Biochemist: The target is an OB domain-containing protein from Methanococcales: MRIPAKKIPINEITSGEFVETEGQWESNYIVTKTSKQVSRVAIYGIIVSKYTNTAKEFCSVTVEDLTGDIRVSGFKGMAKKLETFKKGDVVLVVGRLRKDLKENIYVFPEIVREVEADEFFLNVFENY

The starting antibody Fv is: VH: QVQLQESGPGLVKPSETLSLTCTVSGFSIEGYNWHWVRQAPGKGLEWLGVIDEYGIPTYNTPFTSRLTISVDTSKNQFSLKLSSVTAADTAVYYCARDRVGYFEHWGQGTLVTVSS VL: EIVLTQSPDFQSVTPKEKVTITCRASQSVKLLLHWYQQKPDQSPKLLIKHRMVLQSGIPSRFSGSGSGTDFTLTINSLEAEDAATYYCQQGLSDPPTFGQGTKLEIK

A model of the two together, with the target as the first chain:
């Protein structure tokens, strides 16, 4: 069963406690300061930077939603998808939370699509 | 919480090197981009350059031959050196912090006068 | 390099008036347009980020609008403390650039 994506401010993600799971059918998650467990997220934001490493088939964008910023990182096919976006694009990102080698939480994306600026502001102001 | 403080000589002679330091307090210098911006008397804001979170500097085109920006993470400081100054370099010099493309934190600014 | 042109350069204003300042970019800066207030002998202060988002602590009489190449800062009911120089800044393309400034003075 697929866990529903939770629309959540970036600062609630980055201030949460990351919990790694070892079970075959268990997903890593964060525990928010409001004690909610979140493993899949939906984020509306603006791409403010991009990093590409073609040799490793890697791309990472930084997305800001006005509460904070978070990296959205992918390999291979998703890296190619991320490379099509540019700084300043407004996006919806749906994905799972992971931790990098420096212990930073990032989004491993399932969906990244461009949205209109009005959709971004409506979702940020309505829910934040 | 985050405070930036510029320091250095207020008077520099023509042809010499202007040298400034920005001290960052209340926050680690790592993970951010650090900028120098100046403002000549009665004029607008002019971006000089940046040193990024990886320690790599980028300079505004007119300054590429004269400007050096460096960082000292152990002192939580970054610095500016501008060589071969003239009266046109007289300005208030600001340091500023950036992470996502806007300058939320600025130093108070320091006036540097280039005069004989 | 993206050139930002503000209008007007200077405006003498009366308290409680609505004031409008414009910023035009030489090419689209998308939403990455920011506004600063600078009072005499002070450093710039961020007012508005990403076209329309007020920084924490900025009065609601300030608002931003526009898109792409044409942006507006509005002060809905001017107060005496709003006498300052206002700058737009783009964050889309390196180098970051500023408009030339708009100075507001009280009549």
């Amino acid at each position: 069963m697929r866990i529903p994506a939770k629309k959540i401010p970036i600062n609630e993600i980055t201030s949460g406690e990351f919990v790694e799971t070892e079970g075959q059918w268990e997903s890593n998650y964060i525990v928010t300061k409001t004690s909610k467990q979140v493993s899949r997220v939906a984020i509306y934001g603006i791409i403010v930077s991009k990093y590409t490493n073609t040799a490793k088939e890697f791309c990472s964008v930084t997305v800001e939603d006005l509460t904070g910023d978070i990296r959205v990182s992918g390999f291979k096919g998703m890296a190619k998808k991320l490379e099509t976006f540019k700084k300043g694009d407004v996006v919806l990102v749906v994905g799972r939370l992971r931790k990098d080698l420096k212990e930073n939480i990032y989004v491993f994306p399932e969906i990244v699509r461009e949205v209109e600026a009005d959709e971004f502001f409506l979702n940020v102001f309505e829910n934040y | 919480q985050v405070q930036l403080q510029e320091s250095g000589p207020g008077l520099v002679k023509p042809s010499e090197t202007l040298s400034l330091t920005c001290t960052v307090s209340g926050f680690s210098i790592e993970g951010y981009n650090w900028h120098w911006v100046r403002q000549a008397p009665g004029k607008g804001l002019e971006w000089l350059g940046v040193i990024d979170e990886y320690g790599i500097p980028t300079y505004n085109t007119p300054f590429t031959s004269r400007l050096t920006i460096s960082v000292d993470t152990s002192k939580n400081q970054f610095s500016l050196k501008l060589s071969s100054v003239t009266a046109a370099d007289t300005a208030v010099y600001y340091c500023a912090r950036d992470r996502v493309g806007y300058f939320e934190h600025w130093g108070q600014g320091t006036l540097v006068t280039v005069s004989s | 390099e993206i050139v930002l042109t503000q209008s007007p350069d200077f405006q003498s204003v009366t308290p409680k008036e609505k004031v409008t300042i414009t910023c035009r970019a030489s090419q689209s800066v998308k939403l990455l347009l920011h506004w600063y207030q600078q009072k005499p002998d002070q450093s710039p202060k961020l007012l508005i980020k990403h076209r329309m988002v007020l920084q924490s602590g900025i009065p609601s009489r300030f608002s931003g609008s526009g898109s792409g190449t044409d942006f507006t800062l509005t002060i809905n009911s001017l107060e005496a403390e709003d006498a300052a120089t206002y700058y737009c800044q783009q964050g889309l393309s390196d180098p970051p650039t500023f408009g030339q400034g708009t100075k507001l003075e009280i009549k």

Where do they meet?

Structural biologist: The structures are models, and every binding effect is predicted from them rather than measured. Numbering runs sequentially along each chain; antibody residues are marked heavy or light, and the rest are the target's.

The heavy chain faces charged Glu64, Asp69 and Arg71. The light chain covers hydrophobic Ile46, Leu66 and Phe121, plus the stretch from Lys87 to Asp89. Each mutant builds on the reference, our best design so far, and is judged against it.

Biochemist: What happens with heavy Val100→Arg, light Leu32→Tyr and light Val53→Phe?

Structural biologist: Predicted affinity decreases sharply. All three enlarge interface side chains, but the complex cannot be modelled reliably, so contacts offer no explanation.

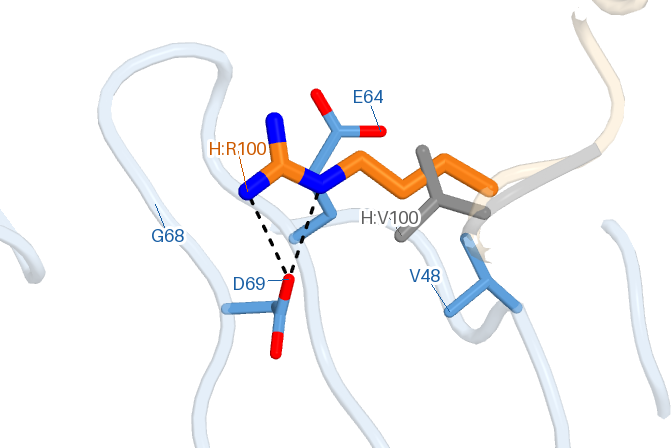
Heavy Val100→Arg near Glu64 and Asp69, with the old side chain gray, the new orange and target residues blue. Only one of the repeated predictions is pictured each time, with dashes for its possible hydrogen bonds; the text goes by what most predictions agree on, which may be fewer bonds.

Biochemist: And heavy Arg99→Gly with light Lys30→Asn and light His50→Tyr?

Structural biologist: This mutant is predicted to bind worse. Light Tyr50 preserves a hydrogen bond to Glu64, but salt bridges from heavy Arg99 to Asp69 and light Lys30 to Asp89 disappear. Losing those charge pairs may contribute.

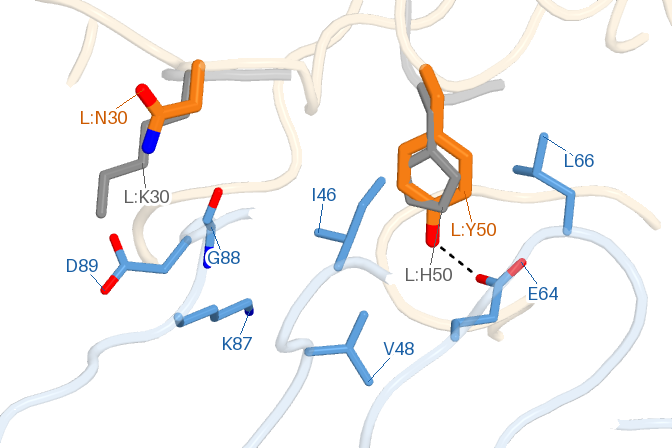
Light His50→Tyr and light Lys30→Asn, with Glu64, Leu66, Gly88 and Asp89.

Biochemist: What about light Met52→Ile?

Structural biologist: Predicted binding is essentially unchanged. In CDR-L2, the branched side chain rests against helical Phe121, as methionine does.

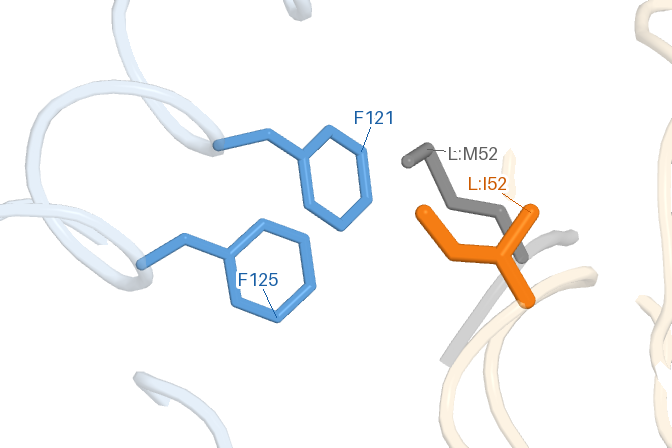
Light Met52→Ile beside Phe121 and Phe125.

Biochemist: And light Met52→Leu?

Structural biologist: Predicted affinity again holds steady. Leucine also meets Phe121, suggesting that several hydrophobic shapes suffice. The starting design remains the reference.

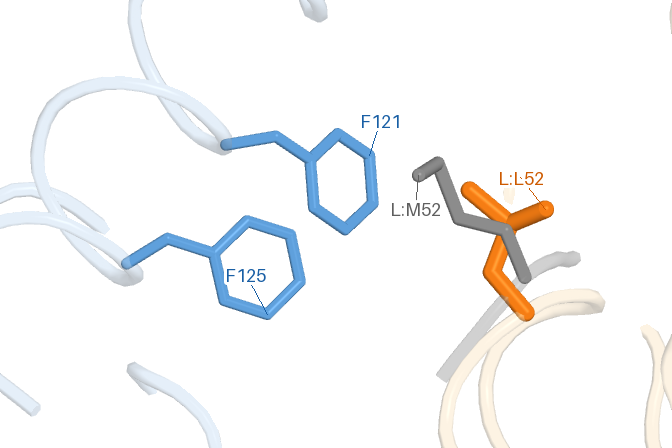
Light Met52→Leu beside Phe121 and Phe125.

Biochemist: How about heavy Tyr54→His, heavy Arg99→Glu and light Arg51→Ser?

Structural biologist: They are predicted to impair binding. Heavy Tyr54 and light Arg51 only graze the target, whereas heavy Arg99 pairs with Asp69. Glutamate loses that contact, plausibly through repulsion, though its effect is not isolated.

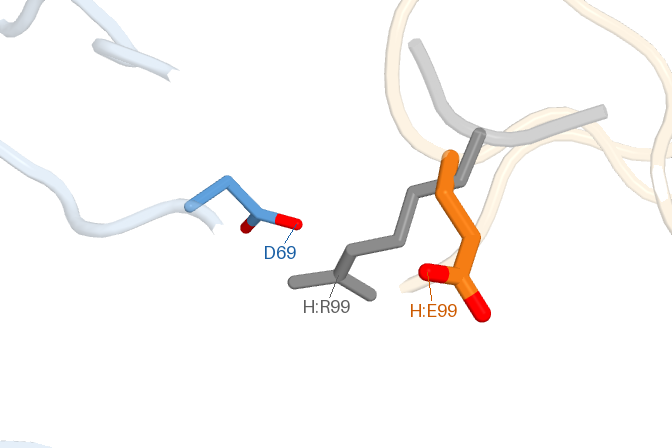
Heavy Arg99→Glu with Asp69.

Biochemist: What does heavy Val100→Arg do alone?

Structural biologist: Predicted affinity increases, making this the reference. Valine in CDR-H3 lies against Val48, Glu64 and Asp69 without offsetting the acids' charge. Arginine keeps those contacts, reaches Gly68 and forms salt bridges with both acids, which probably explains the gain.

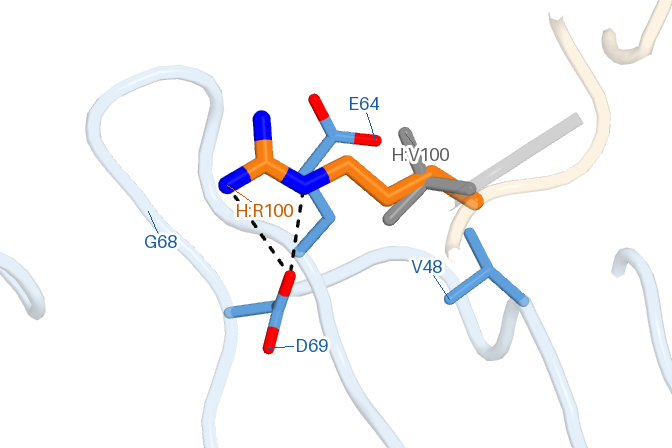
Heavy Val100→Arg among Val48, Glu64, Gly68 and Asp69.

Biochemist: And next door, heavy Arg99→Thr?

Structural biologist: It is predicted to bind far more weakly. Short, neutral threonine only brushes Asp69. The lost salt bridge apparently matters more than any relief from repulsion by nearby Arg71.

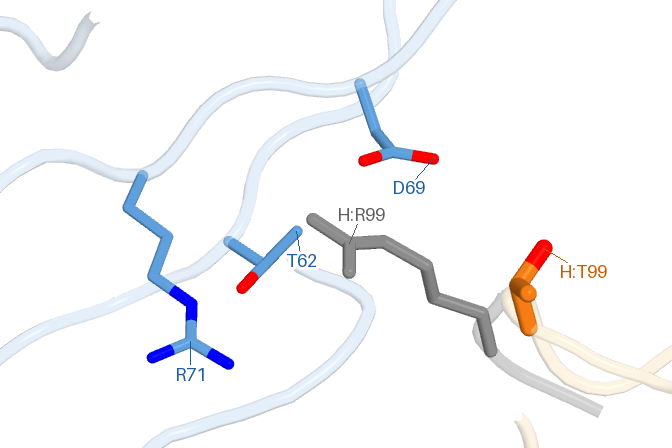
Heavy Arg99→Thr with Thr62, Asp69 and Arg71.

Biochemist: What about light Leu33→Phe?

Structural biologist: The change is computed to be favorable and is kept. Neither side chain has a lasting target contact. Elsewhere, the light Gly91 backbone gains a hydrogen bond to Lys87, light Lys30 loses one, and light His50 gains contact with Leu66. The benefit may be indirect, through loop positioning.

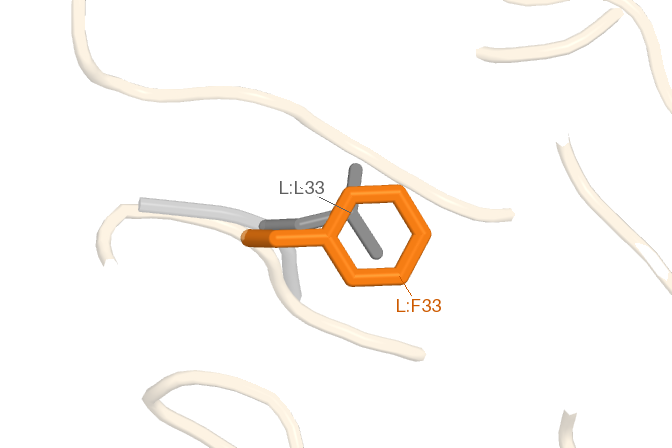
Light Leu33→Phe, with no target residue close enough to draw.

Biochemist: Suppose we combine light Met52→Ile, light Gly91→Thr and light Pro96→Ile?

Structural biologist: This mutant is predicted to bind better and becomes the reference. Light Ile52 still meets Phe121, light Thr91 retains the backbone bond to Lys87, and light Ile96, like proline, makes no stable contact. Light Leu31 gains Phe120, but heavy Arg100 and heavy Tyr102 lose polar links to Glu64. These contacts neither explain the gain nor single out one change.

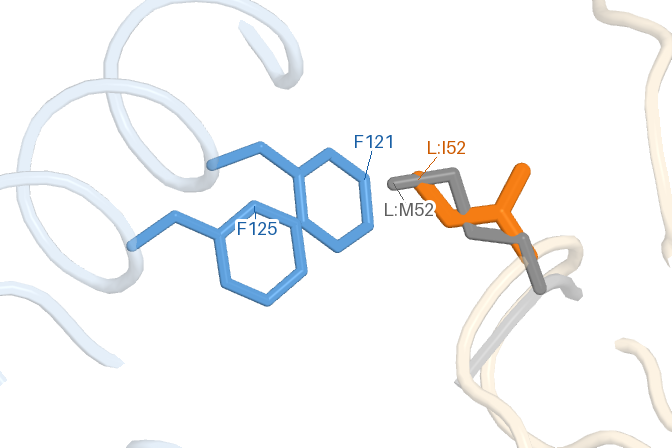
Light Met52→Ile near Phe121 and Phe125.

Biochemist: And heavy Arg99→Glu, heavy Tyr102→His and light Thr91→Glu?

Structural biologist: Together they are computed to be strongly unfavorable. Light Glu91 adds a salt bridge to Lys87, but heavy Glu99 abandons Asp69, and heavy His102 loses tyrosine's faint contact with Glu64. Removing heavy Arg99 is again a likely cost.

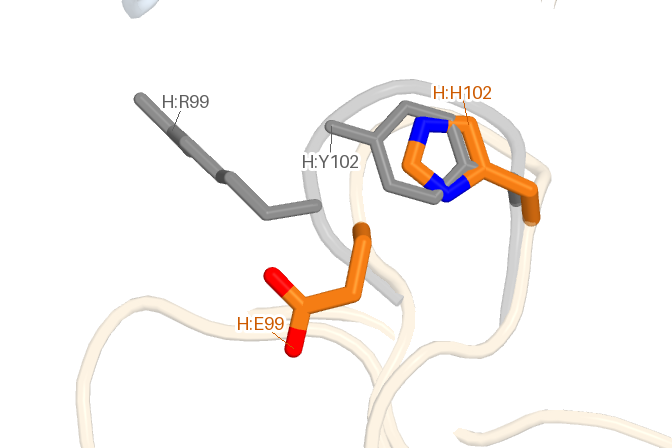
Heavy Arg99→Glu and heavy Tyr102→His, with the old binder overlaid on the new pose and no target residue close enough to draw.

Biochemist: What does light Leu32→Tyr do by itself?

Structural biologist: Predicted affinity decreases greatly. Leucine in CDR-L1 sits against Lys87 and Gly88. Tyrosine also reaches Ile46 and Val48 and hydrogen-bonds to the Ile47 backbone, while heavy Arg100 loses packing against Asp69. Despite its added contacts, the ring may disturb the fit, as it might in the first mutant.

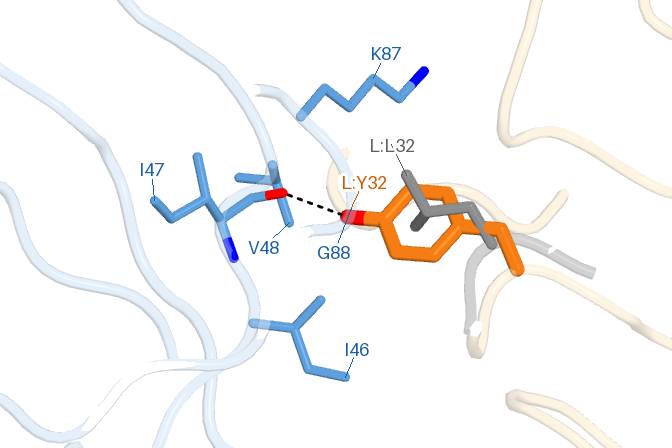
Light Leu32→Tyr among Ile46, Ile47, Val48, Lys87 and Gly88.

Biochemist: And light Leu92→Val?

Structural biologist: It is computed to be neutral. Both side chains merely skim Lys87 and Gly88 from CDR-L3, so there seems little to lose.

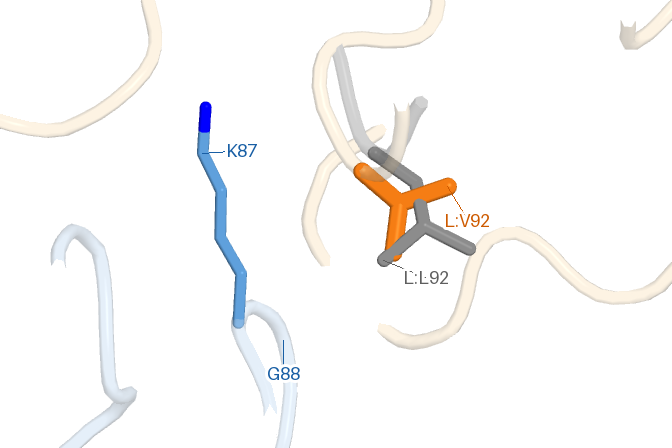
Light Leu92→Val beside Lys87 and Gly88.

Biochemist: How do heavy Tyr54→Phe, heavy Arg100→Tyr and light Val53→Leu fare?

Structural biologist: The mutant is predicted to bind more weakly. Light Leu53 adds contact with Phe125, but heavy Phe54 loses Tyr51, and heavy Tyr100 offers Asp69 a hydrogen bond in place of a salt bridge. Either loss could matter.

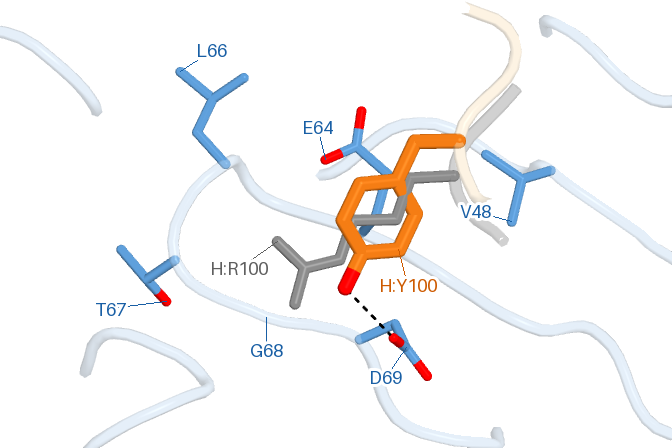
Heavy Arg100→Tyr near Glu64, Gly68 and Asp69.

Biochemist: What about light Lys30→Arg?

Structural biologist: Predicted affinity stays level, so lysine remains. Arginine keeps the Asp89 salt bridge and adds another to Glu114, but leaves Gly88 and approaches positive Lys86. These effects may cancel.

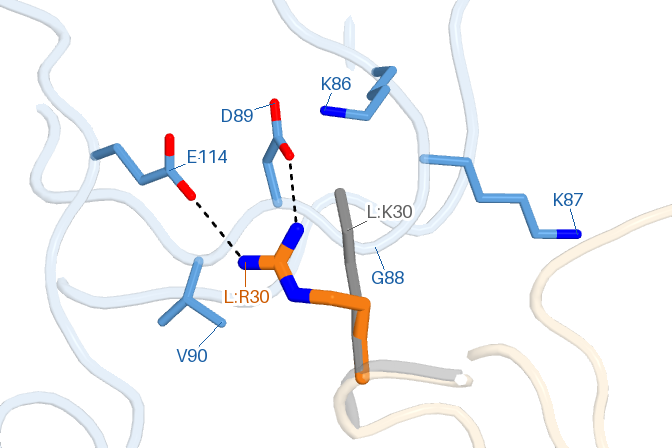
Light Lys30→Arg with Lys86, Gly88, Asp89 and Glu114.

Biochemist: And heavy Glu53→Gln?

Structural biologist: Binding is predicted to be similar, and the reference stands. This CDR-H2 residue's salt bridge to Arg71 becomes a hydrogen bond, suggesting a neutral polar partner is enough.

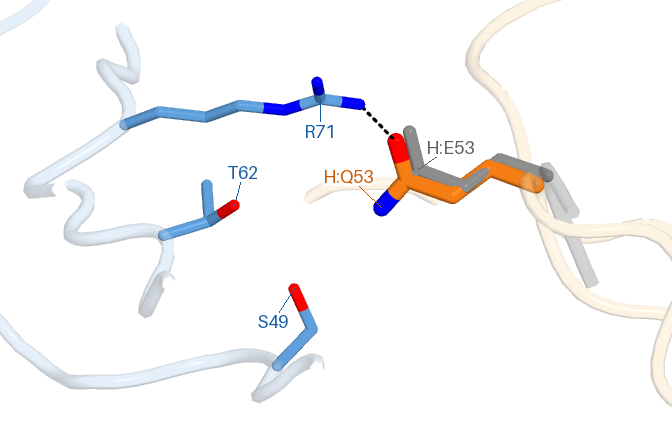
Heavy Glu53→Gln near Ser49, Thr62 and Arg71.

Biochemist: What of heavy Glu53→Lys, heavy Arg100→Val and light Phe33→Leu?

Structural biologist: The combination is predicted to impair binding. Heavy Lys53 loses the contact with like-charged Arg71, heavy Val100 cannot form the Asp69 salt bridge, and light Leu33 still lacks a stable contact. With two favorable changes undone, lysine's share is unclear.

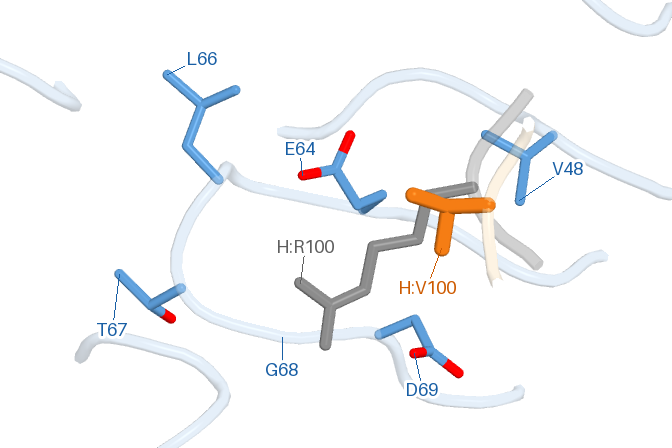
Heavy Arg100→Val among Val48, Glu64, Gly68 and Asp69.

Biochemist: Which design is best overall?

Structural biologist: The one carrying heavy Val100→Arg with light Leu33→Phe, light Met52→Ile, light Gly91→Thr and light Pro96→Ile. It is predicted to bind far more tightly than the start, with a confidently modelled interface.

Its sequence is: VH: QVQLQESGPGLVKPSETLSLTCTVSGFSIEGYNWHWVRQAPGKGLEWLGVIDEYGIPTYNTPFTSRLTISVDTSKNQFSLKLSSVTAADTAVYYCARDRRGYFEHWGQGTLVTVSS VL: EIVLTQSPDFQSVTPKEKVTITCRASQSVKLLFHWYQQKPDQSPKLLIKHRIVLQSGIPSRFSGSGSGTDFTLTINSLEAEDAATYYCQQTLSDPITFGQGTKLEIK

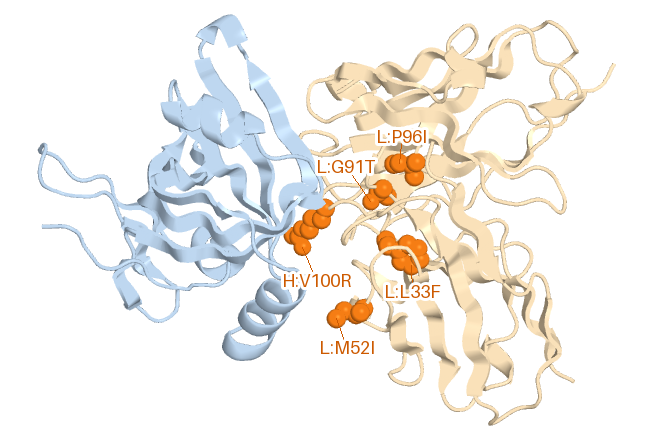
The final complex, with the target pale blue, the binder pale orange and side chains differing from the start as orange spheres.

Biochemist: So what does this target want?

Structural biologist: The predictions favor arginines at heavy 99 and 100, facing Asp69. They favor a design with hydrophobic light Leu31, light Ile52 and light Val53 around Phe121, light His50 bonding to Glu64, and a positive residue at light 30 for Asp89, although several of these are never varied alone. Phenylalanine at light 33 appears to help indirectly, while light Thr91 and light Ile96 are supported only as part of a combination.

Heavy 53 accepts glutamate or glutamine opposite Arg71, and light 52 and 92 tolerate similar hydrophobic residues. The predictions argue against removing either CDR-H3 arginine, or replacing light Leu32 with bulky tyrosine, even though it touches more of the target.